# Editing a minibinder against a Lactobacillaceae N-acetyltransferase domain

The target is an N-acetyltransferase domain-containing protein from Lactobacillaceae.

Target sequence: MKEYGPIHDVLLLKNLSTKGFTSGFDWQFELRERQVIGLKNDGQLAGLISFEHSEDYTHVGLIEVAKSFRLKGCGAILLSLVMREAIRRPHDGGYVNLRTKTNGVQLFYLHMGAMWIAQTMIFTPDVSQKNVDKYLAKGWNL

Starting binder sequence: SHGVKVKDVYRVAAELYNKADPDVLGEVFLLVMDIVKNGSKPSEVKLHQGAKDPKSRAVAERFLQLLNQ

Structure prediction before any mutation:
């Protein structure tokens, strides 16, 4: 069963390196600072994304897909879930930003329609809505 | 909010980003950084002295014009 939802319990984020989360991120600390959404496949954690709302945009903190789930569209779904949260805010309109590395991941954000300014990727409301429609319209059935 | 909102900076930047040649957007990017990261007011920012290309200056001036409407 493919599912997604907020993670509120820090214990769900223990021992992530043994579960394929090998980027070195401290997801337990991240949950204290930001909201976290998880993707699960048959009870197995497949991906994590963190975000926080500002007054007029939403910021993505961290995004990580577990090693065994990479290249299966999980990153696009995670990012689209945050875009949907941004669209749901009154007055903010669906602006999402994040800081990108230049190790190749920037190409993923550009494929998702980001405007790249300095080290920041910006998704406008129209782009956010297109991604939500594309990646979330039929649920997690990739 | 009592100043220009970050979303308005992003909206105006996106309008130019989608229409202009990437080679002339460098000064716009510096202005976005000045406003969003450094807190500069759009009415007080100046074009950088290194913006030698007339097309780059014109796009940056258009950005500030749109943002200050």
């Amino acid at each position: 069963m493919k599912e997604y939802g907020p993670i509120h319990d820090v214990l769900l984020l223990k021992n992530l390196s043994t579960k394929g989360f090998t980027s070195g991120f401290d997801w337990q600390f991240e949950l204290r600072e930001r909201q976290v959404i998880g993707l699960k496949n048959d009870g197995q954690l497949a991906g994590l994304i963190s975000f926080e709302h500002s007054e007029d945009y939403t910021h993505v903190g961290l995004i990580e897909v577990a090693k065994s789930f990479r290249l299966k569209g999980c990153g696009a779904i995670l990012l689209s879930l945050v875009m949907r949260e941004a669209i749901r805010r009154p007055h903010d309109g669906g602006y999402v930003n994040l800081r990108t590395k230049t190790n190749g991941v920037q190409l993923f954000y550009l494929h998702m329609g980001a405007m790249w300014i300095a080290q920041t990727m910006i998704f406008t409301p129209d782009v956010s809505q297109k991604n939500v429609d594309k990646y979330l319209a039929k649920g997690w059935n990739l | 909010s009592h100043g220009v909102k970050v979303k308005d900076v992003y909206r105006v930047a996106a309008e130019l980003y989608n229409k202009a040649d990437p080679d002339v957007l460098g000064e716009v990017f510096l202005l976005v950084m000045d406003i969003v990261k450094n807190g500069s007011k759009p009415s007080e920012v100046k074009l950088h002295q290194g913006a030698k290309d007339p097309k780059s200056r014109a796009v940056a001036e258009r950005f500030l014009q749109l943002l200050n409407q």

All structures here are computed models of target and binder, and all binding outcomes are predictions drawn from them, not measurements.

Trial 1. Introduced into the starting binder, asparagine in place of His2 and lysine in place of Pro22 give an improved predicted affinity. Position 2 lies in a loop and position 22 in helix 2. Neither makes lasting contact with the target before or after, so the contacts do not explain the gain. Both edits are kept, and this design becomes the template, the best so far and the basis for further edits.

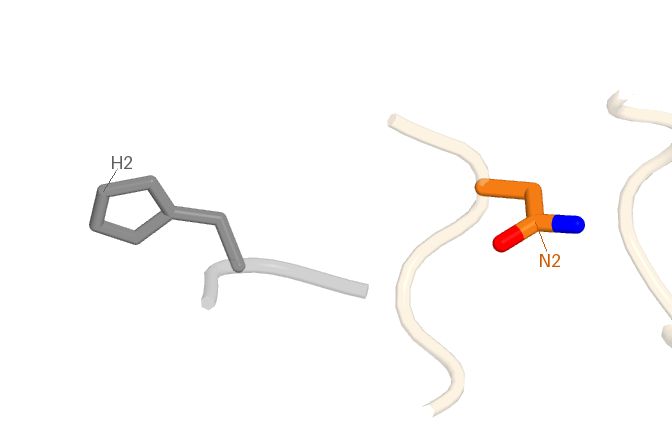
Asparagine in place of His2, with the old binder overlaid on the new pose and no target residue near enough to draw; close-ups show old side chains gray, new ones orange and target residues blue. These views use one predicted model apiece and draw its polar contacts as dashes; the text counts only contacts that most of the models share.

Trial 2. With methionine in place of Lys5, the target is predicted to be bound less well than by the template. The template's lysine, in a loop, only grazes target Asp56, whereas methionine rests against both Glu55 and Asp56. The added contact probably fails to make up for losing a positive charge beside these acidic residues. Lys5 stays.

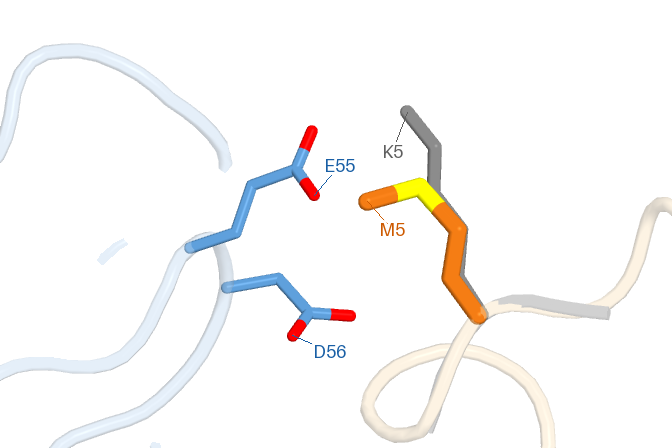
Methionine in place of Lys5, with target Glu55 and Asp56.

Trial 3. Proline in place of Val6 is evaluated with lysine in place of Gln49. This binder is predicted to bind far more weakly, and it cannot be placed reliably on the target. Val6, in helix 1, lies against target Tyr57 and hydrogen-bonds through its backbone to Asp56, while Gln49, in helix 3, has no regular contact. Proline lacks a backbone NH, making it the likelier cause, though it is not tested alone. Both edits are dropped.

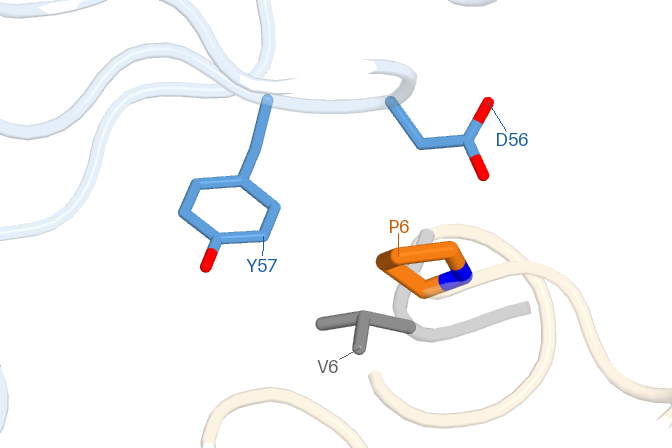
Proline in place of Val6, with target Asp56 and Tyr57.

Trial 4. Bearing glutamate in place of Lys7, the binder is expected to bind much less strongly. In helix 1 of the template, Lys7 lies against target Asp56 and Tyr95, hydrogen-bonds to the backbone of His91, and uses its own backbone to bond to Asp56. The variant has no dependable bound model. Reversing the charge beside Asp56 plausibly turns attraction into repulsion, and the lysine is retained.

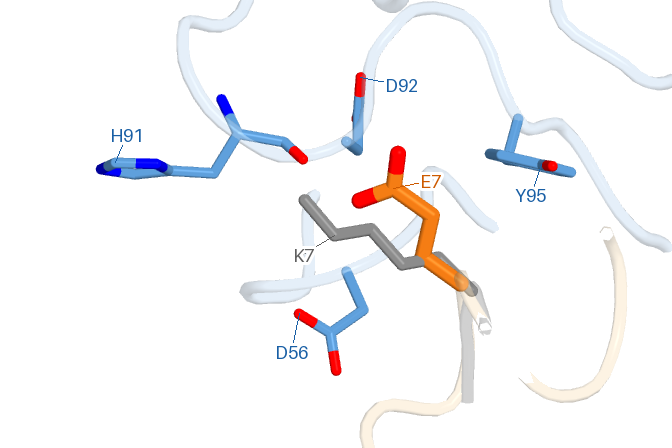
Glutamate in place of Lys7, with target Asp56, His91, Asp92 and Tyr95.

Trial 5. Here glutamate in place of Lys5 and glutamine in place of Val6 sharply lower predicted binding, leaving the binder's position uncertain. The first edit puts a negative charge near target Glu55 and Asp56. The second exchanges the compact hydrophobic group against Tyr57 for a flexible polar one. Either could be responsible, and neither is kept.

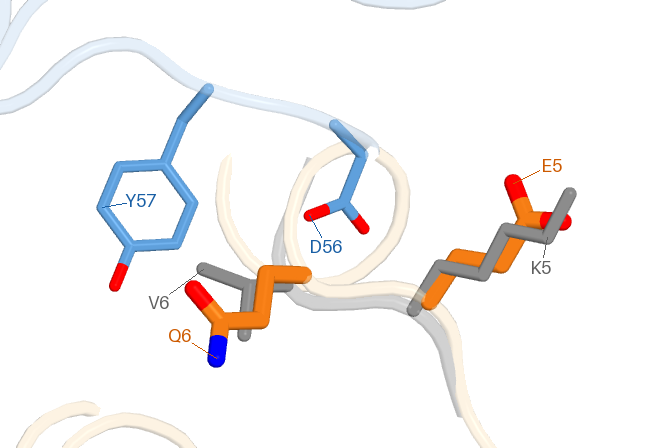
Glutamine in place of Val6 and glutamate in place of Lys5, with target Asp56 and Tyr57.

Trial 6. With glutamates in place of both Val6 and Ala14, the binder is predicted to hold the target far less tightly. These helix 1 residues normally supply nonpolar contacts, Val6 to target Tyr57 and Ala14 to Met115. No convincing complex emerges for the variant, perhaps because charged groups are costly to bury at such sites. The template stands.

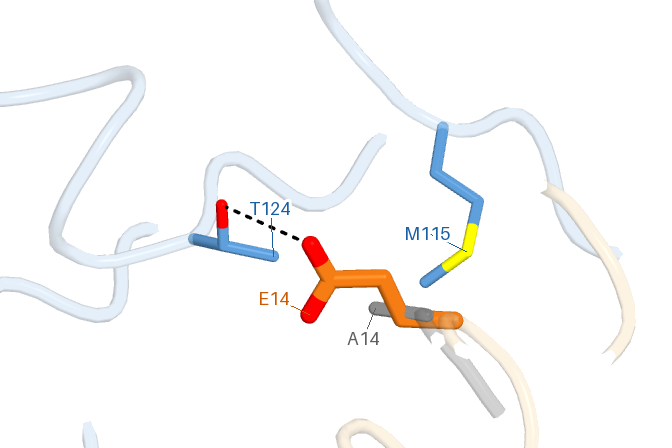
Glutamate in place of Ala14, with target Met115 and Thr124.

Trial 7. Introduced together, isoleucine in place of Val6 and lysine in place of Arg11 give a reduced predicted affinity. Isoleucine preserves the backbone bond to target Asp56 and the contact with Tyr57. Lysine, also in helix 1, brushes Tyr95 as the arginine does. The contacts thus offer no explanation, but even these conservative edits carry a cost as a pair, and they are discarded.

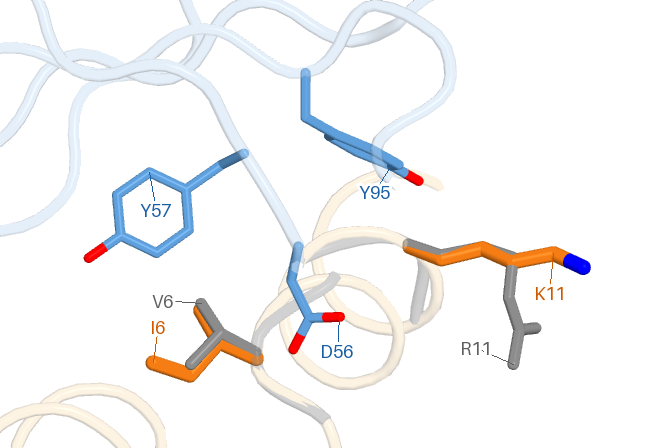
Isoleucine in place of Val6 and lysine in place of Arg11, with target Asp56, Tyr57 and Tyr95.

Trial 8. With glutamine in place of Tyr10 and arginine in place of Ala14, the target is expected to be bound far less well. Tyr10, in helix 1, sets its ring against target Tyr95 and Ile122 and hydrogen-bonds to Asn97. Glutamine cannot supply that flat surface, and arginine brings bulk and charge to the small contact with Met115. Either change might explain why no reliable bound arrangement is found. Both are rejected.

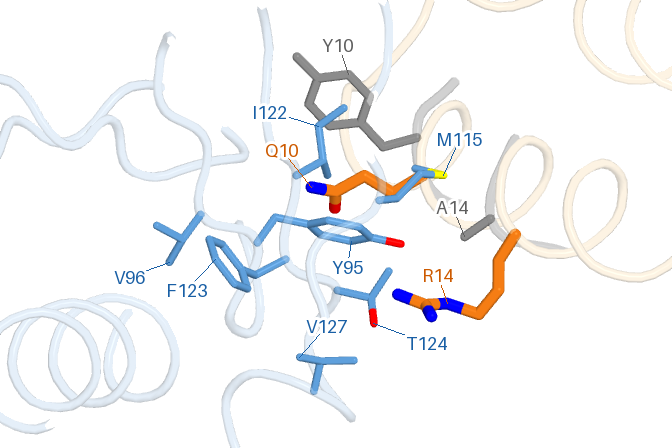
Glutamine in place of Tyr10 and arginine in place of Ala14, overlaid on the template's pose, with target residues including Tyr95, Met115 and Ile122.

Trial 9. Lysine in place of Tyr10 is evaluated with isoleucine in place of Ala14. Predicted binding is much weaker, and the modeled placement is unreliable. Isoleucine is nonpolar like alanine, but its branched side chain may crowd target Met115. Since the ring against Tyr95 and Ile122 disappears at the same time, the effects cannot be separated. The template is unchanged.

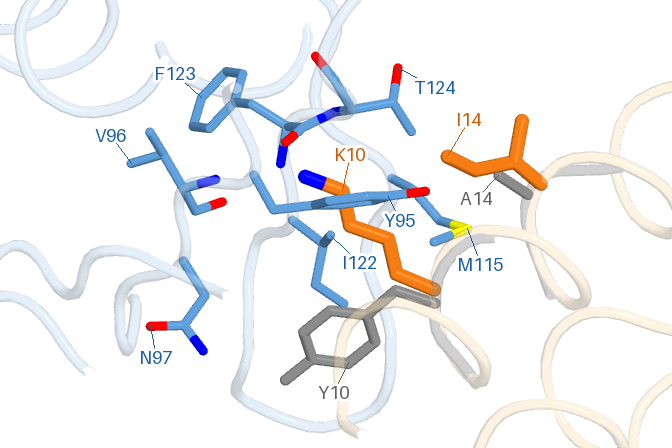
Lysine in place of Tyr10 and isoleucine in place of Ala14, overlaid on the template's pose, with target residues including Tyr95, Asn97, Met115 and Ile122.

Trial 10. Bearing arginine in place of Lys7 and isoleucine in place of Val32, the binder is predicted to bind less strongly. Arginine keeps the contacts with target Asp56, Tyr95 and His91 but loses the backbone hydrogen bond to Asp56. In helix 2, isoleucine meets target Ile117 as valine does, while binder Ala13 loses touch with Met115. These losses suggest a slightly shifted helix 1, which either edit could cause. Neither is adopted.

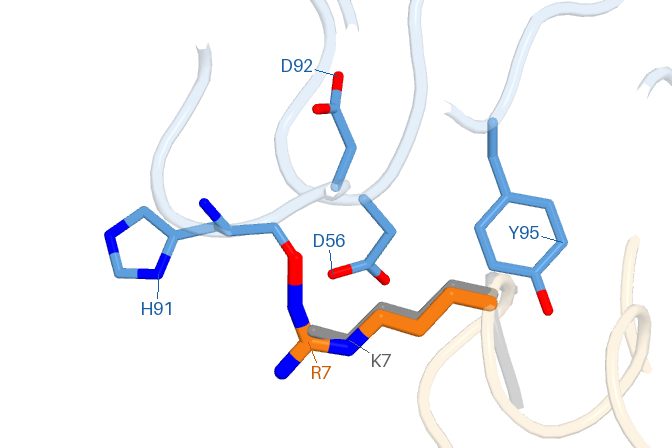
Arginine in place of Lys7, with target Asp56, His91, Asp92 and Tyr95.

Trial 11. Here tryptophan in place of Tyr10 and aspartate in place of Val32 greatly lower predicted binding, and no trustworthy complex results. Tryptophan is aromatic but may be too large for the space by target Tyr95 and Ile122. Aspartate puts a charge where valine makes a hydrophobic contact with Ile117. With both possibilities open, the pair is set aside.

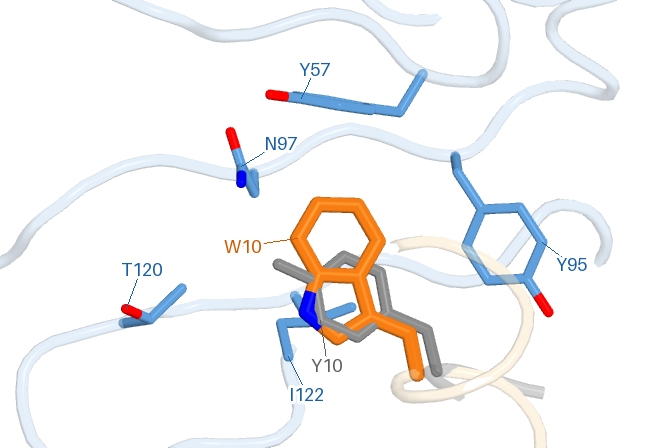
Tryptophan in place of Tyr10, with target residues including Tyr57, Tyr95, Asn97 and Ile122.

Trial 12. With arginine in place of Lys7 and glutamine in place of Arg11, the binder is expected to bind far less tightly. Its position on the target is unresolved, although the same arginine permits a modeled complex in trial 10. Arg11 has only a glancing contact with target Tyr95, so losing its charge may matter more than that contact suggests, at least alongside Arg7. Neither edit goes forward.

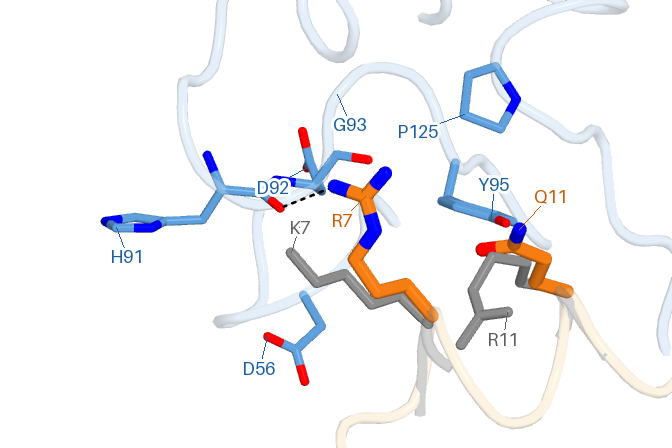
Arginine in place of Lys7 and glutamine in place of Arg11, with target residues including Asp56, His91, Asp92 and Tyr95.

Trial 13. Introduced alone, leucine in place of Tyr17 gives a severely compromised predicted affinity. From the loop after helix 1, Tyr17 lies against target Met115 and hydrogen-bonds to the backbone of Trp116. Leucine has neither the ring nor the hydroxyl, and the variant finds no well-defined seat. Hydrophobic character alone appears insufficient here, so Tyr17 remains.

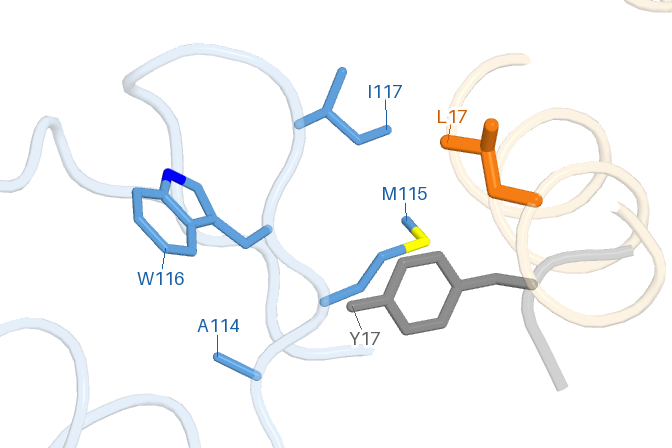
Leucine in place of Tyr17, with target Ala114, Met115, Trp116 and Ile117.

Trial 14. With glutamate in place of Tyr10 and valine in place of Tyr17, the target is predicted to be bound much less well. Both rings are gone, along with the hydroxyls that can bond to target Asn97 and Trp116, and the bound model is unreliable. Trial 13 suggests that the loss of Tyr17 could be enough, so little is learned about Glu10. Both tyrosines stay.

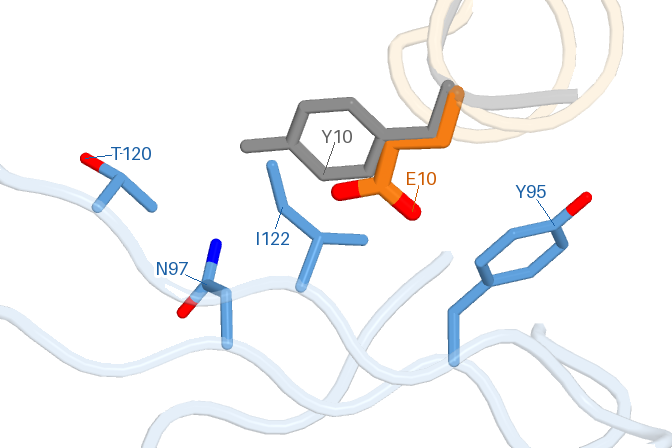
Glutamate in place of Tyr10, overlaid on the template's pose, with target Tyr95, Asn97, Thr120 and Ile122.

Trial 15. Phenylalanines are evaluated in place of both Ala14 and Tyr17. This binder is predicted to bind far more weakly, with no credible placement. Phe17 keeps the ring but has no hydroxyl for the backbone of target Trp116, while Phe14 adds considerable bulk beside Met115. The missing bond, crowding or both may be at fault, and the edits are dropped.

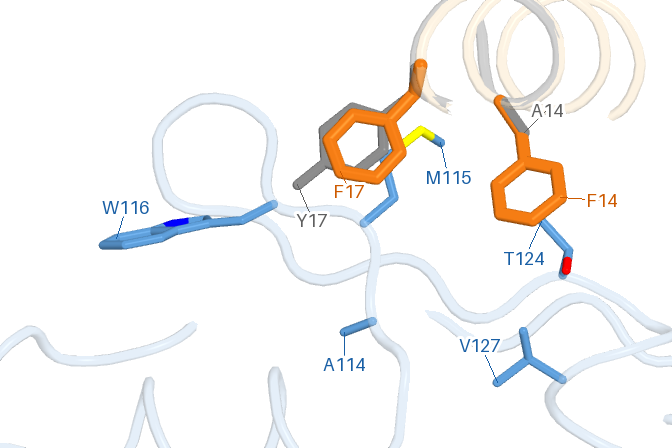
Phenylalanines in place of Tyr17 and Ala14, overlaid on the template's pose, with target residues including Met115, Trp116 and Thr124.

Trial 16. Bearing alanine in place of Gly26 and glutamate in place of Gln65, the binder is predicted to bind more strongly. Ala26, in helix 2, gains a contact with target Ala118, while position 65, in helix 4, remains out of contact. Elsewhere, binder Lys5 forms a salt bridge with Glu55, Tyr10 reaches Tyr57, and Tyr17 reaches Ile117. Binder Ala13, Val32 and Met33 lose their respective contacts with Met115, Ile117 and Ala118. Alanine may steady the helix and help reseat the binder, though Glu65 could also contribute. Both edits enter the template.

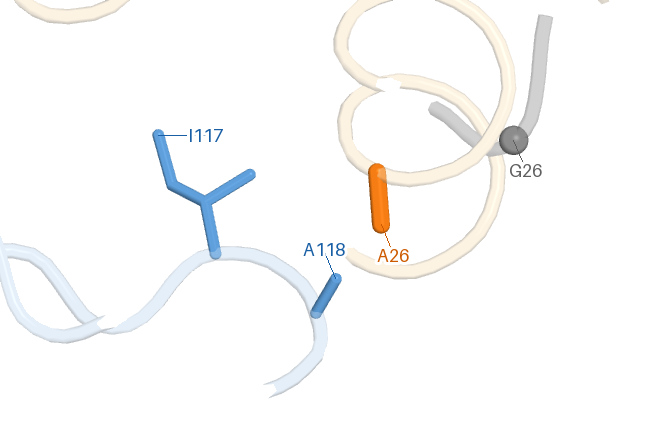
Alanine in place of Gly26, with the old binder overlaid on the new pose, beside target Ile117 and Ala118.

Trial 17. Here phenylalanine in place of Tyr10 and glutamate in place of Leu30 keep predicted binding about steady. Phenylalanine retains the contacts with target Tyr57, Tyr95 and Ile122, and touches Asn97 without a hydrogen bond. Glu30, in helix 2, meets Ala118 as leucine does. Unless the edits offset each other, the ring at position 10 matters more than its hydroxyl. With no clear gain, the template stays.

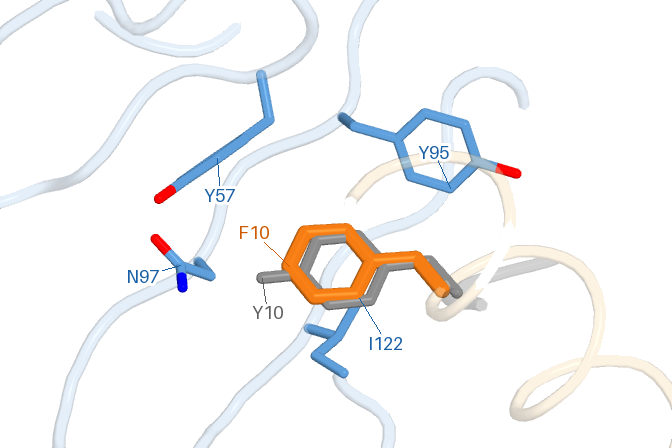
Phenylalanine in place of Tyr10, with target Tyr57, Tyr95, Asn97 and Ile122.

Trial 18. With glutamate in place of Pro42, the binder is expected to bind more tightly than the template. Neither residue at this helix 3 position makes sustained contact with the target. An effect on the helix or on overall charge is possible, but the contacts give no explanation. The edit is kept.

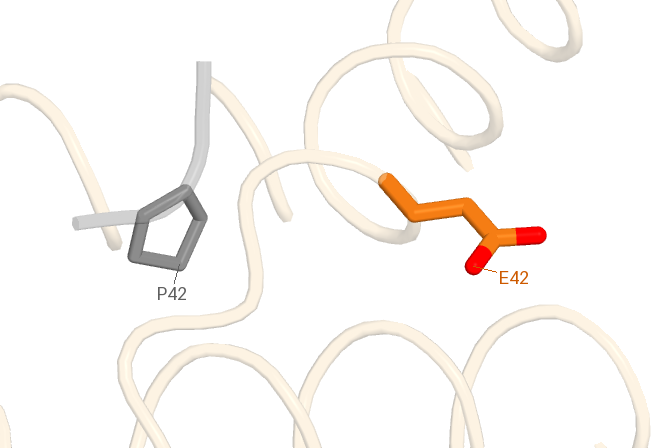
Glutamate in place of Pro42, with the old binder overlaid on the new pose and no target residue near enough to draw.

The design from trial 18 is the best overall, carrying Asn2, Lys22, Ala26, Glu42 and Glu65. It is predicted to bind far better than the starting binder, and its interface is modeled with confidence.

Final binder sequence: SNGVKVKDVYRVAAELYNKADKDVLAEVFLLVMDIVKNGSKESEVKLHQGAKDPKSRAVAERFLELLNQ

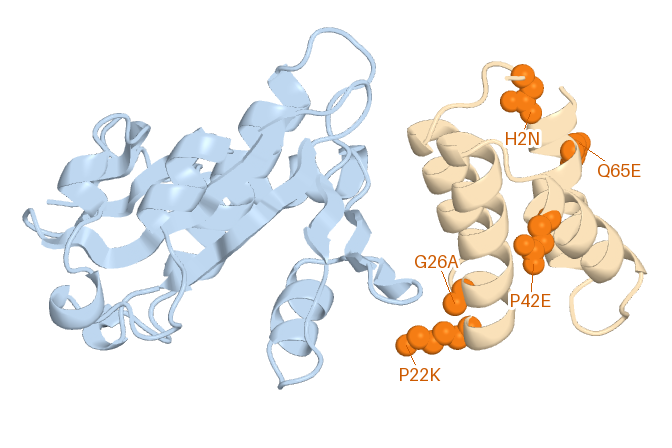
The whole final complex, with the target pale blue, the binder pale orange and side chains that differ from the start as orange spheres.

Against the target's acidic loop, the predictions favor lysines at binder positions 5 and 7, the first pairing with Glu55 and the second lying along Asp56 and Tyr95. Between them they favor valine at position 6, against Tyr57, with the backbones of residues 6 and 7 bonding to Asp56.

Against the target's strands, they favor a ring the size of tyrosine or phenylalanine at binder position 10, among Tyr57, Tyr95, Asn97 and Ile122. Position 17 appears to need tyrosine, which covers Met115 and Ile117 and bonds to the backbone of Trp116. Position 14 seems best left small beside Met115, although every larger residue there is tested with a second edit. In helix 2, Ala26 and Leu30 meet target Ala118, with position 30 apparently tolerant of glutamate. Binder Phe29, never edited, rests against Ile117 and Ile122.

The predictions disfavor negative charge facing Glu55 and Asp56, loss of either tyrosine's ring, and polar residues or proline at position 6, with the caution that much of this evidence comes from paired edits. They favor preserving these interface residues and exploring around them, since Ala26 is the only retained edit that touches the target.